# Nanobody mutations at a loop-rich surface of a halobacterial ester cyclase

The surface covered by the nanobody on its target, an ester cyclase from Halobacteria, consisted of a loop rich in proline, alanine and glycine, a second loop mixing acidic and hydrophobic residues, and the C-terminal helix with its tail. All structures and binding outcomes described here were computed predictions, not measurements.

Target sequence: MAQASTDTEQLLSEYANMWNEREYAKIPDLVSESFVIYDPAAPGGVARGRDGLEQFMRGIVSGFPDFHVTVLDTLSSEDKVMYEGRLSMTHEGEFDGIPPTGKKVELRYMGIIEIADGKVQQHRVYFNQLEALEQLGLTED

Starting nanobody sequence: QLQLVESGGGLVQAGGSMRLSCAASRNIGTSEVGWHRQAPGKQRELVAKIEGDDTDYADSVKGRFTISRDNTKNTVYLQMNSLKVEDTAVYYCAAYFNFAMREYWGQGTQVTVSS

Here is the predicted structure of the unmutated complex.
Amino acid sequence: MAQASTDTEQLLSEYANMWNEREYAKIPDLVSESFVIYDPAAPGGVARGRDGLEQFMRGIVSGFPDFHVTVLDTLSSEDKVMYEGRLSMTHEGEFDGIPPTGKKVELRYMGIIEIADGKVQQHRVYFNQLEALEQLGLTED
Amino acid sequence: QLQLVESGGGLVQAGGSMRLSCAASRNIGTSEVGWHRQAPGKQRELVAKIEGDDTDYADSVKGRFTISRDNTKNTVYLQMNSLKVEDTAVYYCAAYFNFAMREYWGQGTQVTVSS
Repeated sequence: MAQASTDTEQLLSEYANMWNEREYAKIPDLVSESFVIYDPAAPGGVARGRDGLEQFMRGIVSGFPDFHVTVLDTLSSEDKVMYEGRLSMTHEGEFDGIPPTGKKVELRYMGIIEIADGKVQQHRVYFNQLEALEQLGLTED
Repeated sequence: QLQLVESGGGLVQAGGSMRLSCAASRNIGTSEVGWHRQAPGKQRELVAKIEGDDTDYADSVKGRFTISRDNTKNTVYLQMNSLKVEDTAVYYCAAYFNFAMREYWGQGTQVTVSS
């Protein structure tokens, strides 16, 4: 339904803006207590709960202080949004055991959010890890 | 680059306790760290792991072993209680960095449990 897809796309926009603006105080408003994010950039590929999400977001920003995502396209239903995004960031802090390289990363990526009771309950992120590591200068071995 | 150094192994009587330490040369944050062991003639097996605040244990050590992390010291511990002769093995710590797609291993520390 067009109304439902508009509502879910608006939630995605607010959720992305939360990441871009480091609005950690909005986490309880935007994601459920049972929230899970599956993201290759997370330790073990997953972060759980509101506290896990905040820790993960702070870790990203610590490694990449200028982290920014842009939603390029979406396809939505009543309870989920699939999207294409672009991230840009500069590796200026230690991240995932990697000392800062000073190099910039720009990637297209895909994701899905699943929504329950007006909040993001699950977020799945897909990107080419090899491409990211190559841009950081880390694949020569 | 990243170095992991195990310490705290040695000889202990059955029923005793021992704490192993895995010190990292750099910040390991919330990344997965596991303790593995290899007894003579056996395959290396995962004993315990910690990732963020989540822990998991092999059935053979549940209730006896506790893994923990002190991020201020870049160190992960394995507290081993109620030790059995079958716990005798070389114990290794390993760290896995999911984004980097890299795994680092220590050189191991011997634990010998005597009857």

Residues were numbered sequentially along each chain, without an antibody numbering scheme. All mutations were in the nanobody, and each variant was made from, and compared with, the best design so far.

## CDR3 and CDR1 against the target loops

The first variant combined Phe97 to Gln with Ala100 to Leu, both in CDR3. Phe97 had rested on target Asp96 and Gly97, while Ala100 had touched target Ile98 and hydrogen-bonded through its backbone to Asp96. The variant was about level by the score and was not kept. Gln97 bonded to the backbone of target Asp96, and Leu100 reached target Ile98 and Leu138, but several CDR3 backbone bonds to Asp96 disappeared. Gains and losses may have cancelled.

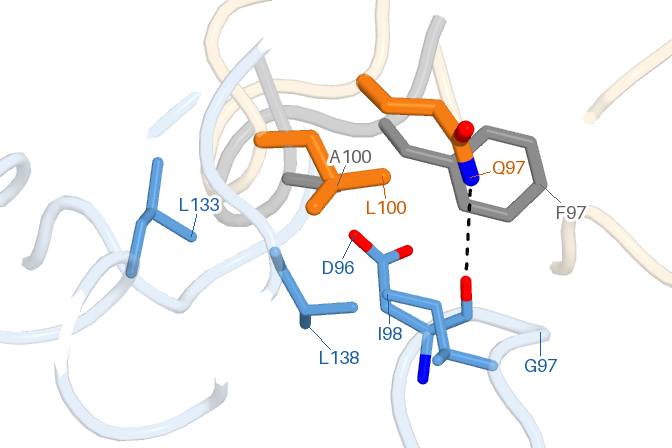
Phe97 to Gln and Ala100 to Leu, with old side chains in gray, new ones in orange, and target Asp96, Gly97, Ile98 and Leu138 in blue. Each close-up shows one of several predicted models, with close polar atoms joined by dashes; the description keeps to bonds found in a majority of the models.

Phe97 to Val, made alone, replaced the same ring over target Asp96 and Gly97. This variant was far inferior by the score and could not be placed reliably on the target. Short, branched valine probably offered neither the ring's broad face nor glutamine's hydrogen bond.

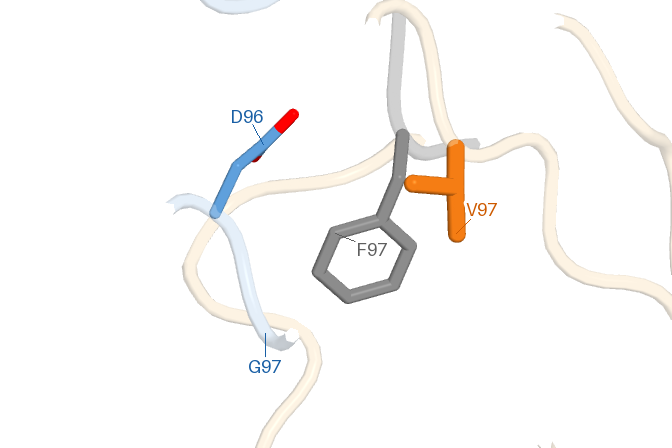
Phe97 to Val beside target Asp96 and Gly97.

Arg26 to Lys in CDR1 was paired with Asn98 to Pro in CDR3. Arg26 had formed a salt bridge with target Glu94 and touched Pro99; Asn98 had bonded to the backbone of target Pro40 and, through its own backbone, to Asp96 and Gln129. By the score the pair was inferior, and its binding mode was uncertain. Proline lacks both a side-chain amide and a backbone NH, a plausible cause, although the lysine may have contributed.

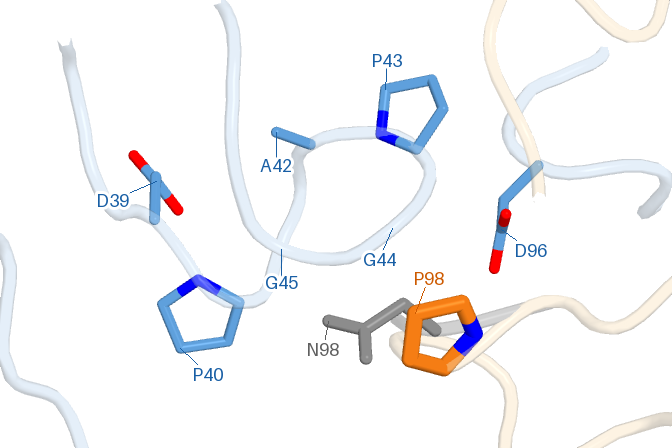
Asn98 to Pro near target Pro40, Pro43, Gly44 and Asp96.

Arg26 to Ser and Phe97 to Trp replaced the partner of target Glu94 and the ring lying on target Asp96 and Gly97. The result was inferior by the score, so the starting design remained the best so far. No dependable complex emerged. Either the lost charge or the bulkier ring could have been responsible.

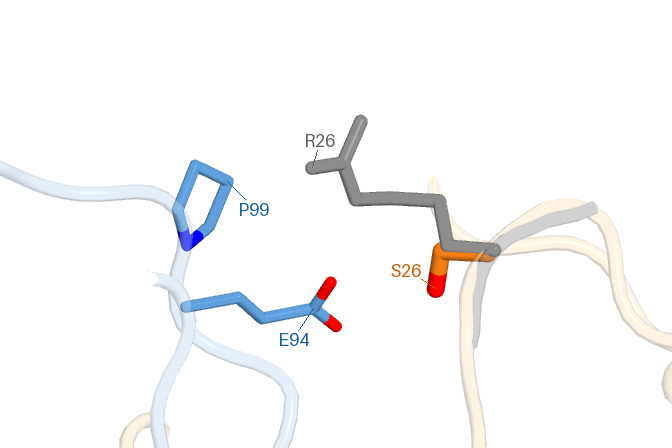
Arg26 to Ser, laid onto the earlier design's pose, with target Glu94 and Pro99.

## CDR2 and the tip of CDR3

Glu51 to Leu changed a CDR2 residue that had leaned on target Pro43 and bonded to the backbone of Gly44. The variant was superior by the score and was carried forward. Leu51 lay against both residues, nanobody Thr30 gained contact with Pro43, and nanobody Phe99 formed a backbone-to-backbone bond with target Pro40. A nonpolar side chain probably suited this proline-glycine turn better than a carboxylate, which is costly to remove from water.

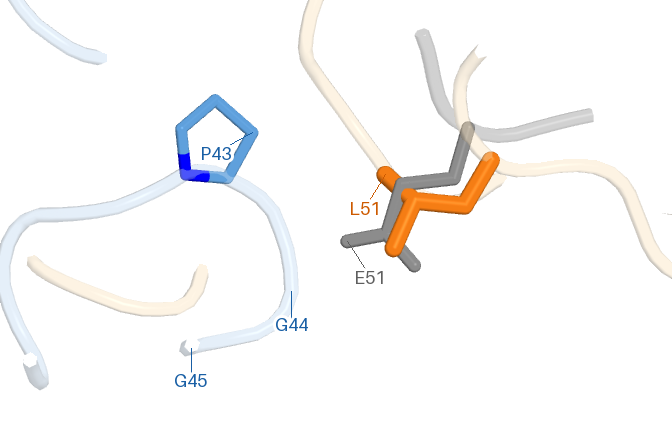
Glu51 to Leu beside target Pro43, Gly44 and Gly45.

Phe99 to Gln replaced a CDR3 ring that had nestled among target Ala41, Phe95, Asp96, Ile98, Phe127, Ala132, Leu133 and Leu136. It proved far inferior by the score, with no trustworthy placement. Neutral, polar glutamine presumably gave up this largely hydrophobic packing without supplying a comparable interaction.

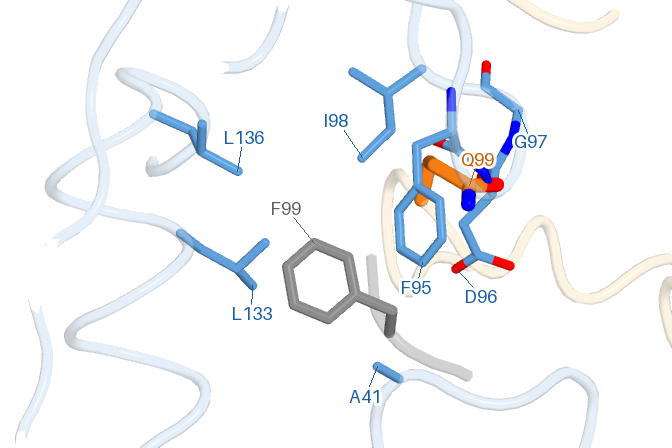
Phe99 to Gln, laid onto the earlier design's pose, among target Ala41, Phe95, Ile98, Leu133 and Leu136.

Gly52 to Leu in CDR2 came with Ala100 to Ile. Gly52 had made no consistent contact, and Ala100 had met target Asp96 and Ile98. Superior by the score, this variant became the best design so far. Leu52 reached target Pro43, while Ile100 kept the alanine's contacts and added target Leu133. Nanobody Thr30 also gained a hydrogen bond to target Asp96. Greater nonpolar coverage was a likely reason, though neither mutation could be credited separately.

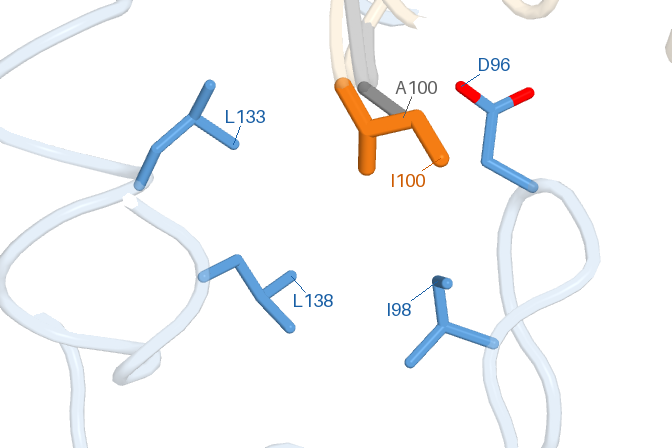
Ala100 to Ile with target Asp96, Ile98, Leu133 and Leu138.

Ser31 to Ala in CDR1 accompanied Phe99 to Arg. Ser31 had no regular partner, whereas Phe99 had sat among target Pro40, Ala41, Phe95 and residues of the C-terminal helix. The pair was superior by the score, and both mutations were retained. Ala31 also lacked a partner. Arg99 lost the helix contacts but formed a salt bridge with target Asp96, bonded to the backbone of Ala41, and lay along Ala42, Pro43 and Phe95. Nanobody Asn98 added bonds to the backbone of target Ala42 and Gly44, while nanobody Leu52 lost its contact. Arginine's reach and charge may have compensated for the ring by linking both target loops, although it was not tested alone.

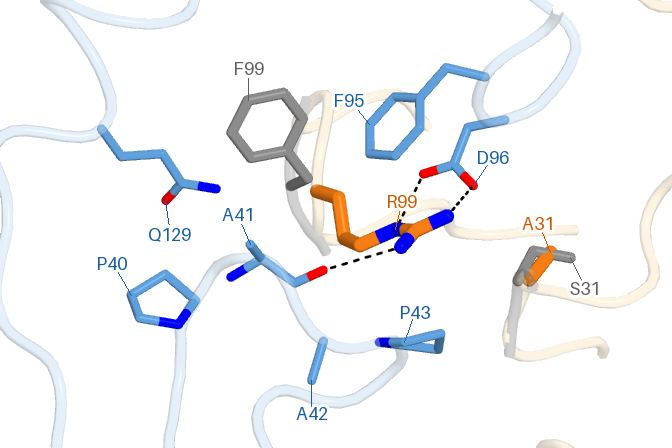
Phe99 to Arg and Ser31 to Ala, with target Ala41, Ala42, Pro43, Phe95 and Asp96.

## CDR3 between the loops and the C-terminal helix

Met101 to Thr was combined with Arg102 to Trp. Met101 had rested on target Gln129 and Leu133, and Arg102 had only grazed target Ile98, Leu138 and Glu140. By the score this variant was far inferior, and its position on the target was unresolved. Threonine may have been too short to reach the helix, or tryptophan poorly suited to the acidic tail.

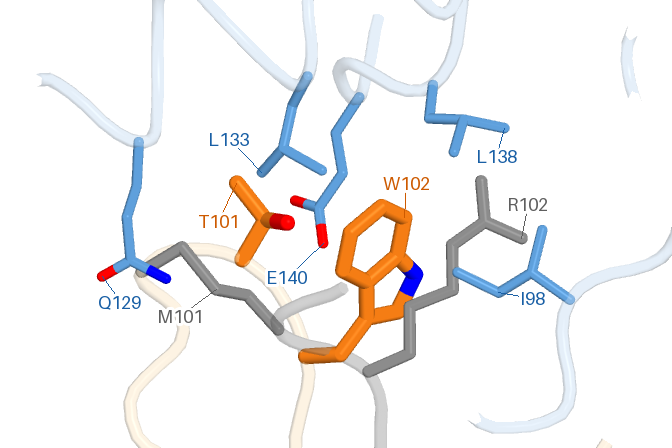
Met101 to Thr and Arg102 to Trp near target Gln129, Leu133, Leu138 and Glu140.

Asn98 to Trp replaced the amide that had bonded to the backbone of target Pro40, Ala42 and Gly44. The mutation was inferior by the score. Trp98 merely brushed target Gln129, and nanobody Arg99 lost its packing against target Asp96. The large ring apparently could not reproduce asparagine's hydrogen bonding within the loop.

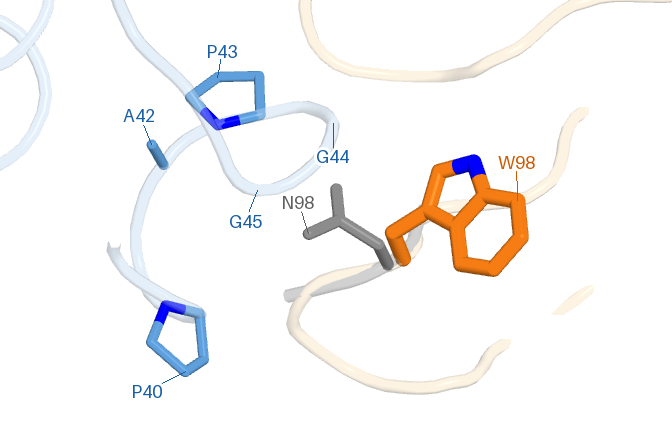
Asn98 to Trp beside target Pro40, Ala42, Pro43 and Gly44.

Arg99 to Tyr and Met101 to Thr altered the salt-bridge partner of target Asp96 and the side chain covering target Gln129 and Leu133. The combination was far inferior by the score and gave no credible binding geometry. Loss of the charge may have mattered, but Thr101 had already appeared in a very poor variant, so tyrosine could not be singled out.

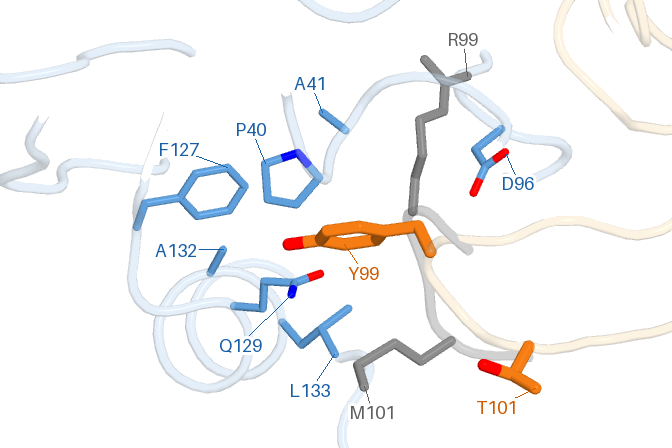
Arg99 to Tyr and Met101 to Thr with target Ala41, Asp96, Gln129 and Leu133.

Leu51 to Phe in CDR2 was made together with Asn98 to Tyr. Both old residues had touched target Pro43, and Asn98 had bonded to the surrounding backbone. This variant was inferior by the score. Phe51 lay on target Gly44 instead, Tyr98 found no lasting contact, and nanobody Met101 lost target Gln129. The missing amide bonds were a likely cause, with the effect of Phe51 undetermined.

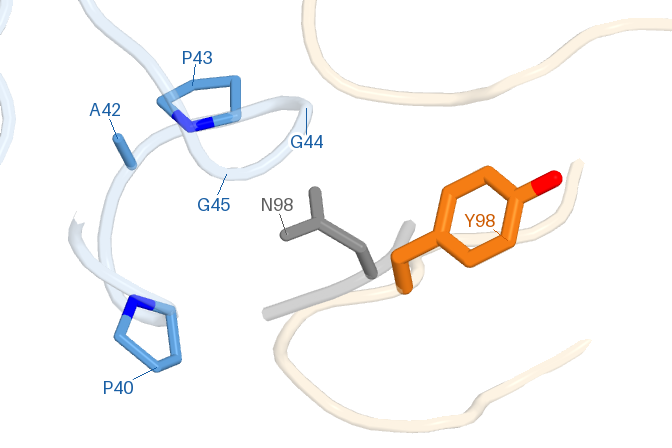
Asn98 to Tyr near target Pro40, Ala42, Pro43 and Gly44.

Asn98 to Arg put a long, charged side chain in place of the amide bonded to target Pro40, Ala42 and Gly44. It was inferior by the score, leaving the best design so far unchanged. Arg98 touched only Gly44 and made none of those bonds. Since arginine is rich in hydrogen-bond donors, the loop seemed to favor asparagine's length and geometry as well as its polarity.

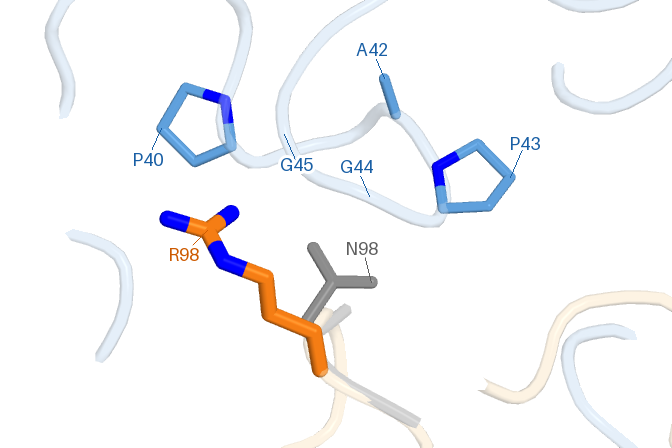
Asn98 to Arg with target Pro40, Ala42, Gly44 and Gly45.

Arg99 to Ile was paired with Arg102 to Leu. Arg99 had linked target Ala41 and Asp96, while Arg102 had lightly touched target Ile98, Leu138 and Glu140. The variant was far inferior by the score, and no reliable complex was predicted. Isoleucine probably supplied neither arginine's polar bonds nor phenylalanine's extensive packing, though Leu102 may also have contributed.

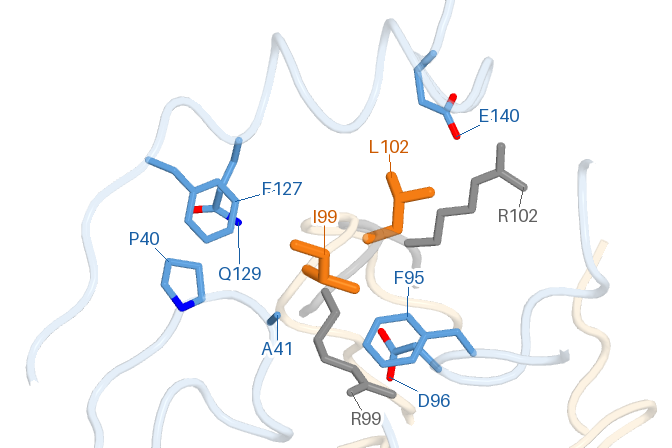
Arg99 to Ile and Arg102 to Leu with target Ala41, Phe95, Asp96 and Glu140.

Ile100 to Leu moved the branch point of a side chain that had contacted target Asp96, Ile98 and Leu133. The variant was superior by the score and was kept. Leu100 stayed against Asp96 and Ile98 but no longer met Leu133, so these contacts did not explain the improvement.

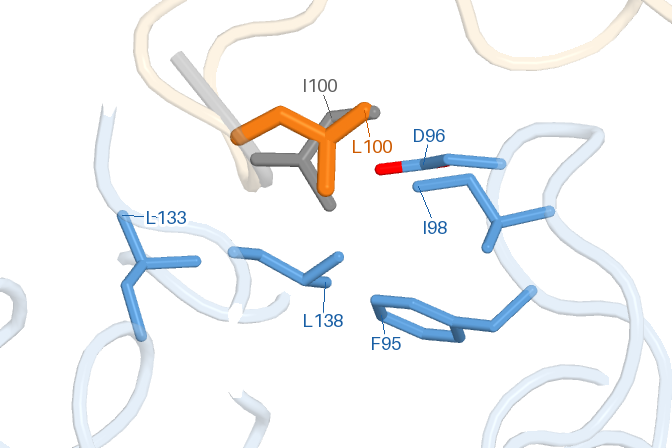
Ile100 to Leu beside target Asp96, Ile98, Leu133 and Leu138.

## The interface as a whole

The best design overall carried Ser31 to Ala, Glu51 to Leu, Gly52 to Leu, Phe99 to Arg and Ala100 to Leu. It was far superior to the start by the score, and its interface was predicted with confidence.

Final nanobody sequence: QLQLVESGGGLVQAGGSMRLSCAASRNIGTAEVGWHRQAPGKQRELVAKILLDDTDYADSVKGRFTISRDNTKNTVYLQMNSLKVEDTAVYYCAAYFNRLMREYWGQGTQVTVSS

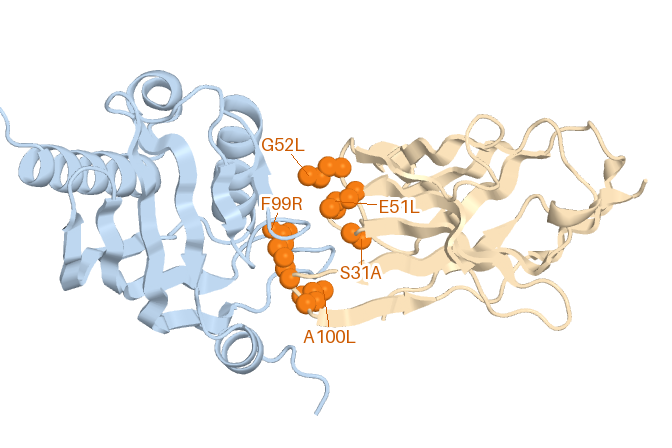
The final complex, with the target in pale blue, the nanobody in pale orange, and side chains differing from the start as orange spheres.

The predictions favored an interface carried by nanobody CDR3: phenylalanine at 97 over target Asp96, a short amide at 98 bonded to the target's Pro40 to Gly44 backbone, and arginine at 99 linking that loop to Asp96. They also favored leucine at 100 against target Ile98, methionine at 101 against the helix, and nonpolar side chains at CDR2 positions 51 and 52 around target Pro43.

They disfavored valine at nanobody position 97, large replacements at 98, and glutamine at 99. Proline at 98, tyrosine or isoleucine at 99, threonine at 101, and replacement of Arg26 or Arg102 also looked unfavorable, although each was tested only alongside another mutation.